Client: The target is a JAB domain-containing protein from Bacteroidota.

Target sequence: MQVSYKPDYNIYERPQISSSEQMYNLIKQQWDLGRINFLEEFKVVLLNRSNRVLGVVNVSMGGVSGTYVDPKVVFAIALKGNASSLILTHNHPSGSLRPSEADIKLTKRLVECGKLLEITIFDHIIISENSYYSFADDGMM

Starting nanobody, numbered sequentially along the chain: QVQLVESGGGLVQVGGSLRLSCVVSGSDIEGKMIGWYRQAPGKRREMVADIFADGSIDYAGSVKGRFTISRDNAKKTSYLQMNNVKPEDTGVYYCRLVVSSAYWGQGTQVTVSS

In silico complex, binder last:
């Protein structure tokens, strides 16, 4: 499992992210927009204590049949990457920005796990080609 | 449990000053990310100022040099000092605290008049 960050920001000036709009702009750059309406992917953005990006990791192996997210994998990546906080993000191939019941349940589980590990779940962003939904902005987490 | 209550909003003349306060209950604020956001009618909520978990501070370019964010950890309170206010500063100002996840206050209205 590899933690990596692309695109090629100046390595001395990692992006600092605080607003959901800033999150969306970064996350969109990390998505293959040719597949965003076809393939569901779940990614984790790793942040340090000043909310600068340490890496972006795909934690799902999505096929057309579905996507699975294992909390053990999420936090193994976070610990290996020395993350202080995480942004969770995924797309709905349909383009819907409405969180499903499964999305809500998973988000609550990950927040509780992060509470025990002192790793903040900063937000969960559902992304589409042209817009996003923020759990944190909507009070859903 | 965790609750944020903003206060200090109101009517202020262009070029004037106003100090907003955000009182947090149910959590300490030391070592936590706390910040101020604003929303004008018909616009998205935008960042104004943040204090990050490591204590570093960032400001939106439109307020840099005019606004100052600070906090008093003992009082569990964040402040936004707004100086030399402009009409574009009008909006609802929200406090945000990040603990295990993000928490928002209900907002306080700031209206800048000529």
């Amino acid at each position: 499992m590899q933690v990596s960050y692309k695109p090629d920001y100046n390595i001395y000036e990692r992006p600092q992210i605080s607003s959901s709009e800033q999150m969306y702009n970064l996350i969109k750059q990390q998505w293959d927009l040719g597949r965003i309406n076809f393939l569901e992917e779940f990614k984790v953005v790793l942040l340090n204590r000043s909310n600068r990006v340490l890496g972006v990791v795909n934690v799902s192996m999505g096929g057309v049949s579905g996507t699975y997210v294992d909390p053990k994998v999420v936090f193994a990546i976070a610990l290996k990457g020395n993350a202080s906080s995480l942004i969770l993000t995924h797309n709905h191939p349909s383009g819907s920005l409405r969180p499903s019941e499964a999305d809500i349940k998973l988000t609550k589980r990950l927040v509780e796990c992060g509470k025990l590990l002192e790793i903040t779940i900063f937000d969960h962003i559902i992304i589409s080609e042209n817009s996003y939904y923020s759990f944190a902005d909507d009070g859903m987490m | 449990q965790v609750q944020l209550v903003e206060s200090g909003g109101g009517l202020v003349q262009v070029g004037g000053s106003l100090r907003l306060s955000c009182v947090v209950s149910g959590s300490d604020i030391e070592g936590k990310m706390i910040g101020w956001y604003r929303q004008a009618p018909g616009k998205r909520r935008e960042m104004v100022a943040d204090i990050f978990a490591d204590g570093s501070i960032d400001y939106a370019g439109s307020v840099k040099g005019r606004f100052t964010i600070s906090r008093d950890n003992a009082k569990k309170t964040s402040y936004l000092q707004m100086n030399n206010v402009k009409p574009e500063d009008t909006g609802v100002y929200y406090c945000r605290l990040v603990v295990s996840s993000a928490y928002w206050g209900q907002g306080t209205q700031v209206t800048v008049s000529s």

Consultant: All structures and effects on binding discussed here are computed, not measured.

Client: What does F52V do to the nanobody?

Consultant: The predicted effect is strongly negative. In CDR2, F52 rests against the target's Q16, S18, S50 and N51, whereas the valine variant has no reliable binding pose. Valine is probably too small to cover the surface that the aromatic ring spans.

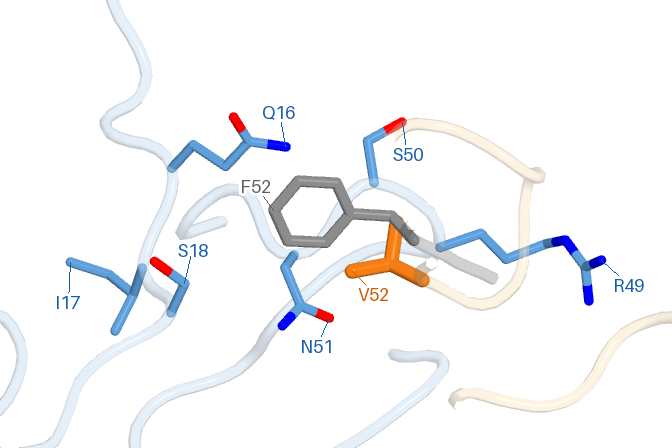
F52V near target Q16, S18, S50 and N51, with the old side chain gray, the new one orange and target residues blue. Each close-up shows one of several predicted models, with close polar atoms joined by dashes; the text counts only contacts that most of the models share.

Client: And S100N, in CDR3?

Consultant: The predicted effect is neutral, so the baseline stands. Both residues lie against target K115 and form a backbone-to-backbone hydrogen bond with target I121, which either small polar side chain seems to accommodate.

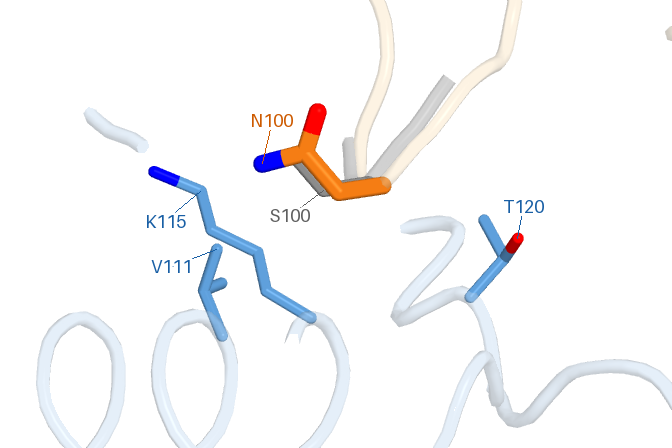
S100N beside target V111, K115 and T120.

Client: How does D54G fare?

Consultant: It is expected to be a much weaker binder. D54 in CDR2 touches target R49 and S50, and its backbone bonds to that of R49. With glycine, the complex cannot be modelled with confidence. Losing a polar side chain and loosening the loop could both contribute.

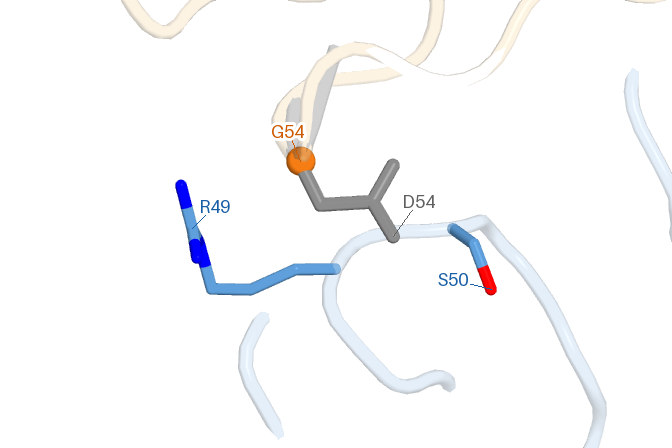
D54G overlaid on the baseline pose, near target R49 and S50.

Client: What about S101V?

Consultant: The predicted effect is positive, and this becomes the baseline. S101 in CDR3 only grazes target V111, T120, I121 and M141, while valine settles against V111. That largely hydrophobic patch plausibly prefers a nonpolar group to a hydroxyl.

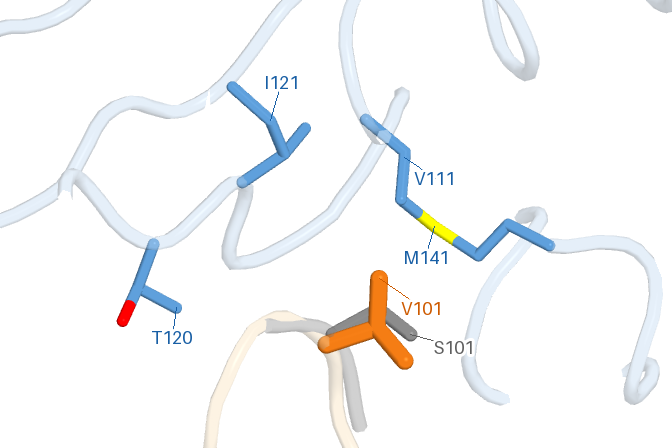
S101V with target V111, T120, I121 and M141.

Client: Suppose M33L, D58S, S100N and A102P go in together.

Consultant: The combination is expected to be a stronger binder, and all four carry forward. In CDR1, L33 keeps methionine's contact with target F122 but gives up S18 and N51. In CDR3, P102 presses against target F122 and A136, which alanine hardly reached, and V101 now also meets M141. Position 58 still just brushes target Q16, and position 100 keeps its contacts. Proline may fill space and stiffen the loop, but this step isolates no single mutation.

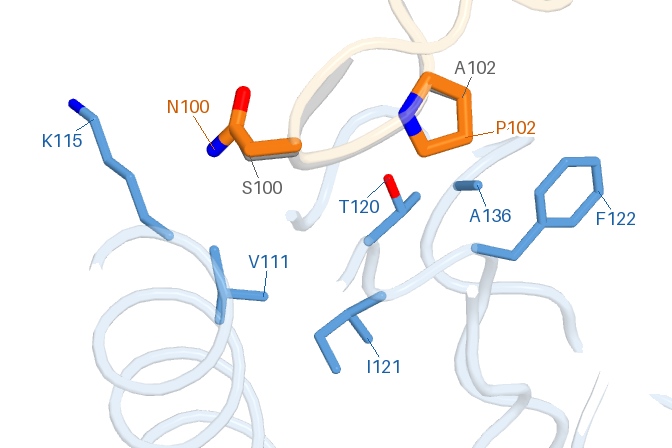
S100N and A102P among target K115, I121, F122 and A136.

Client: Does E30D matter?

Consultant: Predicted binding is essentially unchanged, and E30 stays. Neither acidic residue makes lasting contact with the target from this CDR1 position.

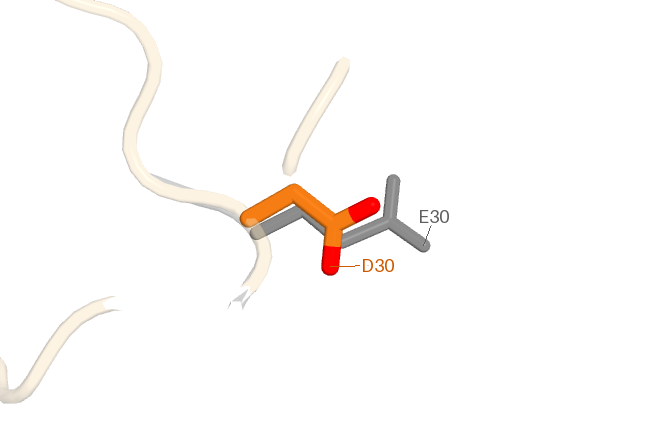
E30D, with no target residue close enough to be drawn.

Client: What happens with D50T, F52W, S58A and V98I?

Consultant: Their predicted effect is strongly negative, and no dependable pose emerges. In the baseline, D50 hydrogen-bonds to target S18, F52 covers the surface around it, V98 meets target F122, and S58 is peripheral. A lost bond or crowding by the larger residues could be responsible, but the causes cannot be separated.

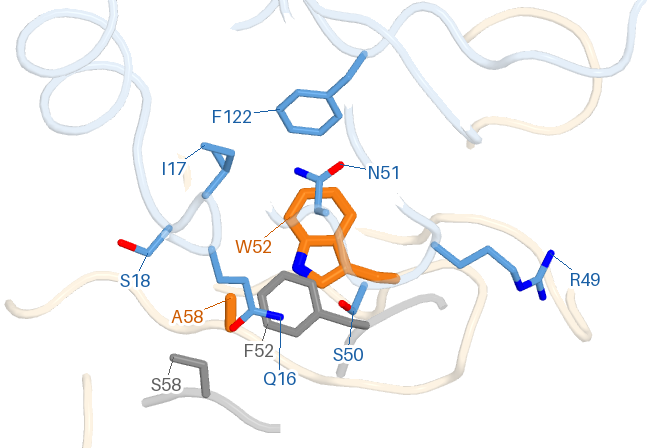
F52W and S58A with target Q16, S18, S50 and N51.

Client: And V99T?

Consultant: It is expected to bind about as well as the baseline, which keeps V99. This CDR3 residue bonds to target T120 through its backbone, and the similarly shaped threonine does the same.

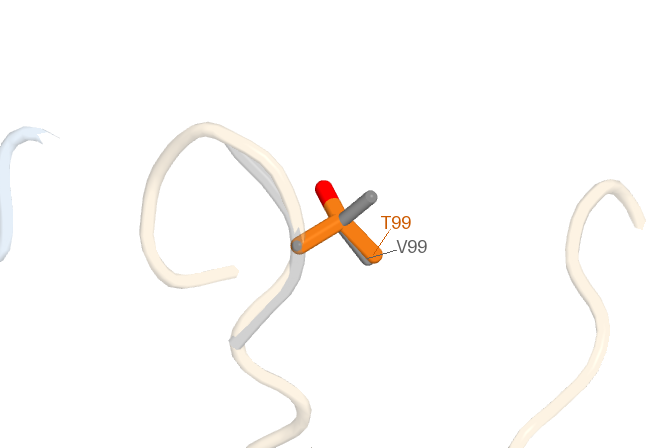
V99T, with no target residue near enough to appear.

Client: What comes of S56I?

Consultant: It is expected to be a stronger binder and becomes the baseline. S56 in CDR2 skims target Q16 and S50, whereas isoleucine lies against Q16, whose methylene groups can suit a nonpolar partner. Other contacts shift too. The binder's D54 gains hydrogen bonds to target Q16 and S50, and framework R44 bonds to the backbone of target Y132. Meanwhile, F52 leaves target S50 and A53 loses its bonds to target R49. The gain may reflect this whole rearrangement.

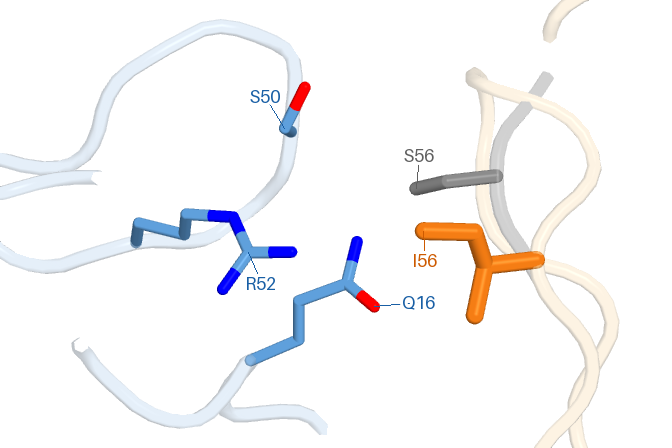
S56I near target Q16, S50 and R52.

Client: How about F52Y?

Consultant: The predicted effect is negative, so F52 stays. Tyrosine keeps target Q16 and N51 but trades S18 for S50. The binder's A53 and D54 regain contact with target R49, and Y37 gains a bond to the backbone of target S19. However, D54 and I56 lose Q16, and R44 loses its bond to Y132. The added hydroxyl seems to nudge CDR2 out of its favored arrangement.

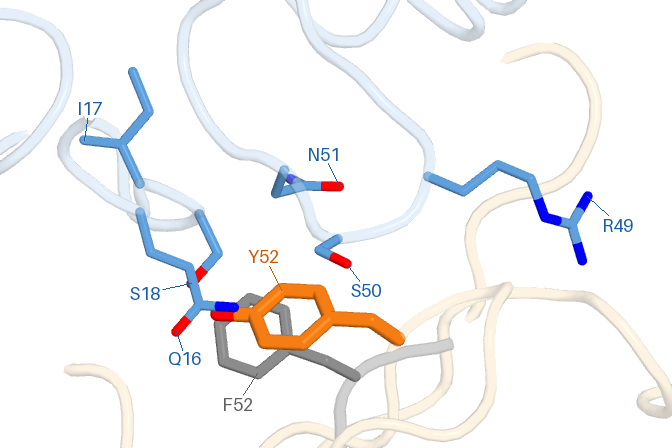
F52Y among target Q16, S18, S50 and N51.

Client: What if D54N, R96F, N100D and V101I are combined?

Consultant: That variant is expected to be a far weaker binder, with no credible pose. In the baseline, D54 bonds to target Q16 and S50, while R96 in CDR3 bonds to the S18 backbone and touches F122. N100 pairs with the backbone of target I121, and V101 meets V111 and M141. Phenylalanine cannot supply arginine's side-chain hydrogen bond, though any of these mutations might contribute.

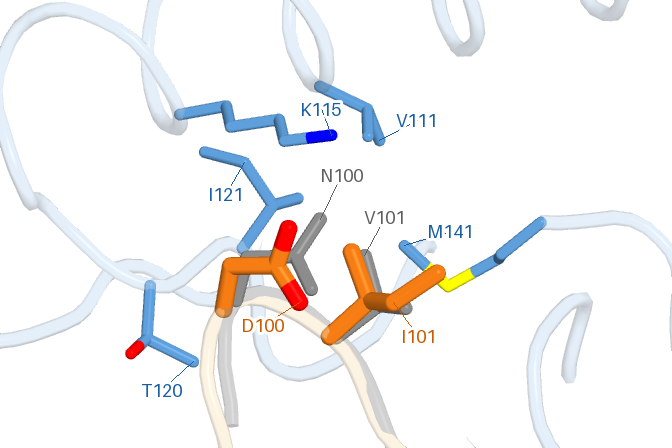
N100D and V101I overlaid on the baseline pose, near target V111, K115, I121 and M141.

Client: What does V98K do on its own?

Consultant: Its predicted effect is strongly negative. V98 in CDR3 sits against the ring of target F122, and the lysine variant cannot be placed reliably. A long, charged side chain is probably a poor match for this hydrophobic spot.

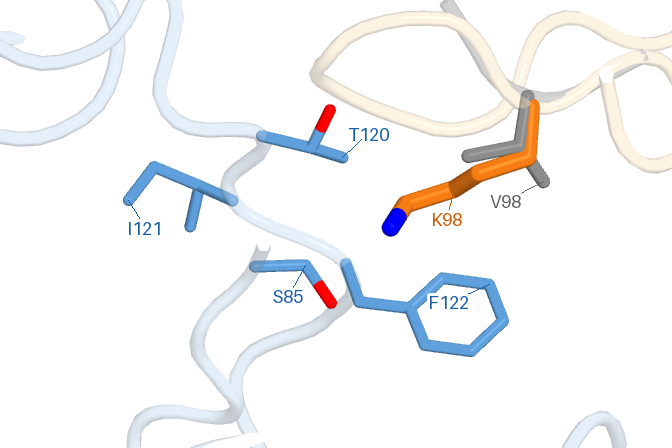
V98K overlaid on the baseline pose, with target S85, T120, I121 and F122.

Client: And D54T?

Consultant: A much weaker binder is expected. Aspartate bonds to target Q16 and S50, and threonine yields no trustworthy pose despite being polar. Since glycine also fared badly, the site seems to depend on aspartate's particular shape or charge.

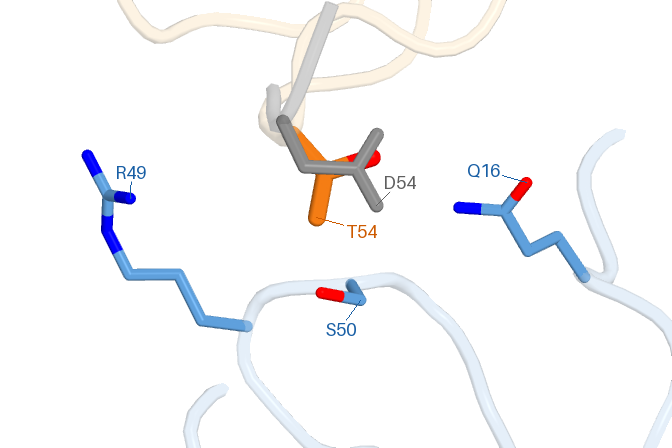
D54T overlaid on the baseline pose, near target Q16, R49 and S50.

Client: How does N100L turn out?

Consultant: The predicted effect is sharply negative, leaving the binding mode unresolved. N100 bonds to target I121 through its backbone, which leucine could also do, so that contact does not explain the result. With serine and asparagine both tolerated, the position may need a small polar residue.

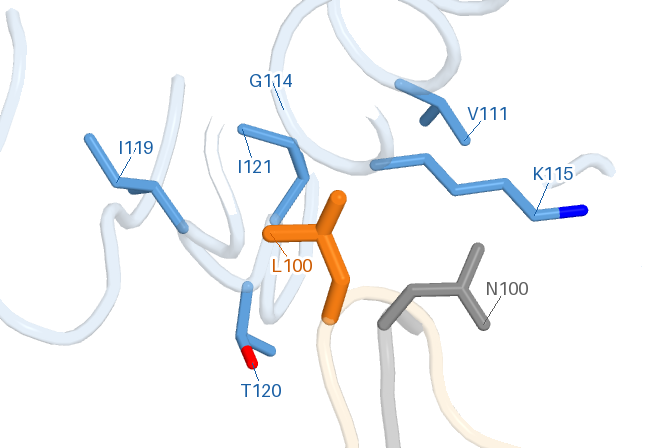
N100L overlaid on the baseline pose, near target V111, K115, T120 and I121.

Client: What about L33D?

Consultant: It is expected to be a far weaker binder. L33 leans on target F122, and no convincing complex emerges with aspartate. Methionine and leucine both give that ring a nonpolar partner, whereas a carboxylate would likely be costly to bury there.

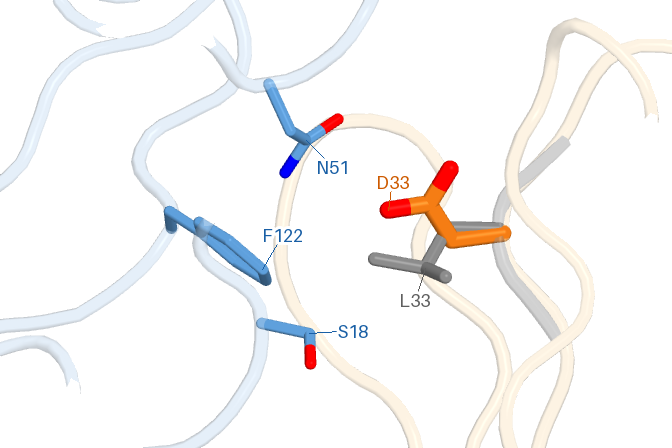
L33D overlaid on the baseline pose, with target S18, N51 and F122.

Client: And D50H, in CDR2?

Consultant: Here the predicted effect is strongly negative. D50 hydrogen-bonds to target S18, and with histidine the pose becomes uncertain. The bulkier ring probably cannot reproduce the carboxylate's geometry at the serine.

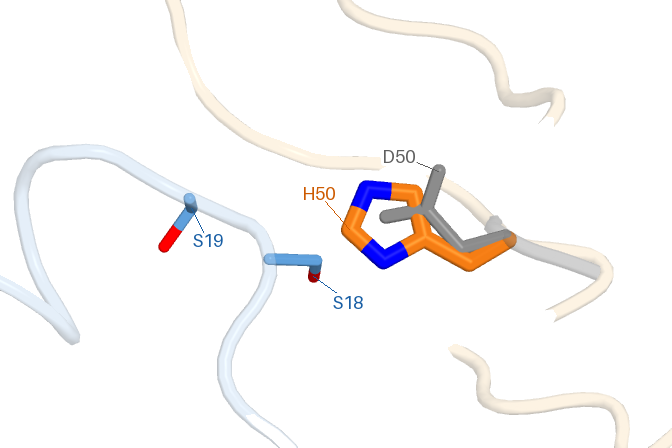
D50H overlaid on the baseline pose, beside target S18 and S19.

Client: What do L33F, A53P, D54L and V99I do together?

Consultant: They are expected to give a much weaker binder, without a reliable pose. In the baseline, L33 meets target F122, A53 grazes R49, D54 bonds to Q16 and S50, and V99 bonds to T120. Given the single mutations at 54, losing aspartate is a plausible cause, but this step does not isolate it.

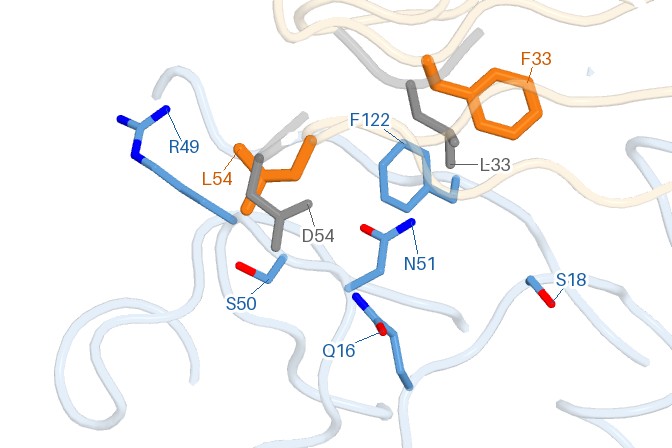
D54L and L33F with target Q16, S18, S50 and F122.

Client: What is the effect of L33P?

Consultant: The predicted effect is negative, and L33 stays. Proline loses target F122 and makes no lasting contact of its own. Framework Y37 swaps its bond from the backbone of target S18 to the side chain. F52 and A53 return to target S50 and R49, while D54 and I56 lose Q16. Proline may be too short to reach the ring, and may also distort the binder's backbone.

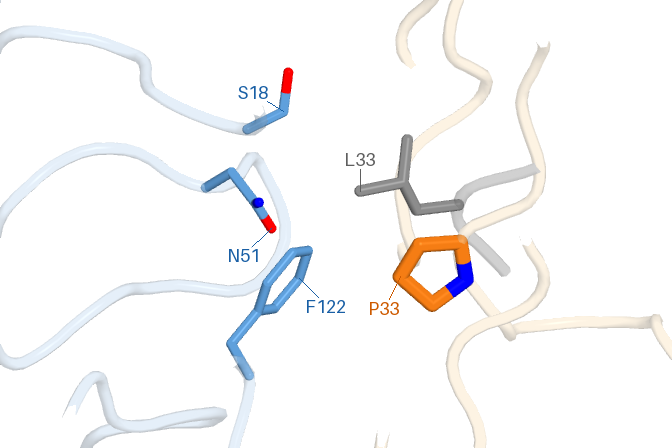
L33P near target S18, N51 and F122.

Client: Which design is best overall?

Consultant: The one carrying M33L, S56I, D58S, S100N, S101V and A102P. It is expected to be a much stronger binder than the starting nanobody, and its interface is modelled with confidence.

Its sequence is: QVQLVESGGGLVQVGGSLRLSCVVSGSDIEGKLIGWYRQAPGKRREMVADIFADGIISYAGSVKGRFTISRDNAKKTSYLQMNNVKPEDTGVYYCRLVVNVPYWGQGTQVTVSS

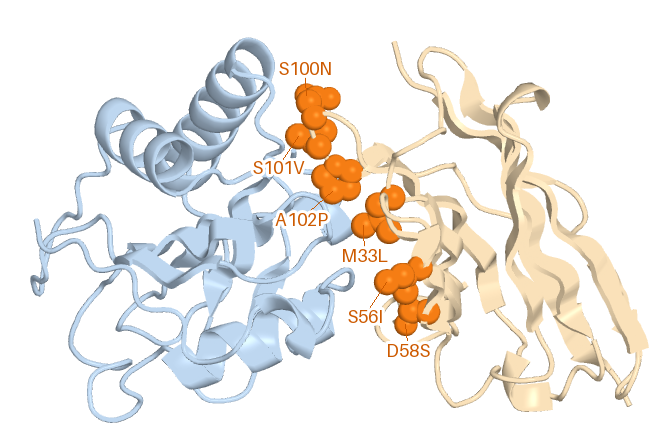
The final complex, with the target pale blue, the binder pale orange and side chains that differ from the start as orange spheres.

Client: So what does this target want from a binder?

Consultant: The predictions favor a polar network around target S18, supplied by the binder's Y37, D50 and R96. Beside it, they favor phenylalanine at 52, aspartate at 54 for bonds to target Q16 and S50, and isoleucine at 56 against Q16.

Around target F122, they favor nonpolar side chains: leucine at 33, valine at 98 and proline at 102, although L33 and P102 are supported only as part of a combination. Valine at 101 suits target V111 and M141. The binder's backbone at 99 and 100 bonds to target T120 and I121, with valine or threonine accepted at 99 and serine or asparagine at 100. Framework R44 and W104 add bonds to the backbones of target Y132 and A136, though neither is varied here.

The predictions argue against aspartate at 33 or lysine at 98 next to F122, proline at 33, leucine at 100, and replacing D50, F52 or D54, even with a residue as similar as tyrosine is to phenylalanine.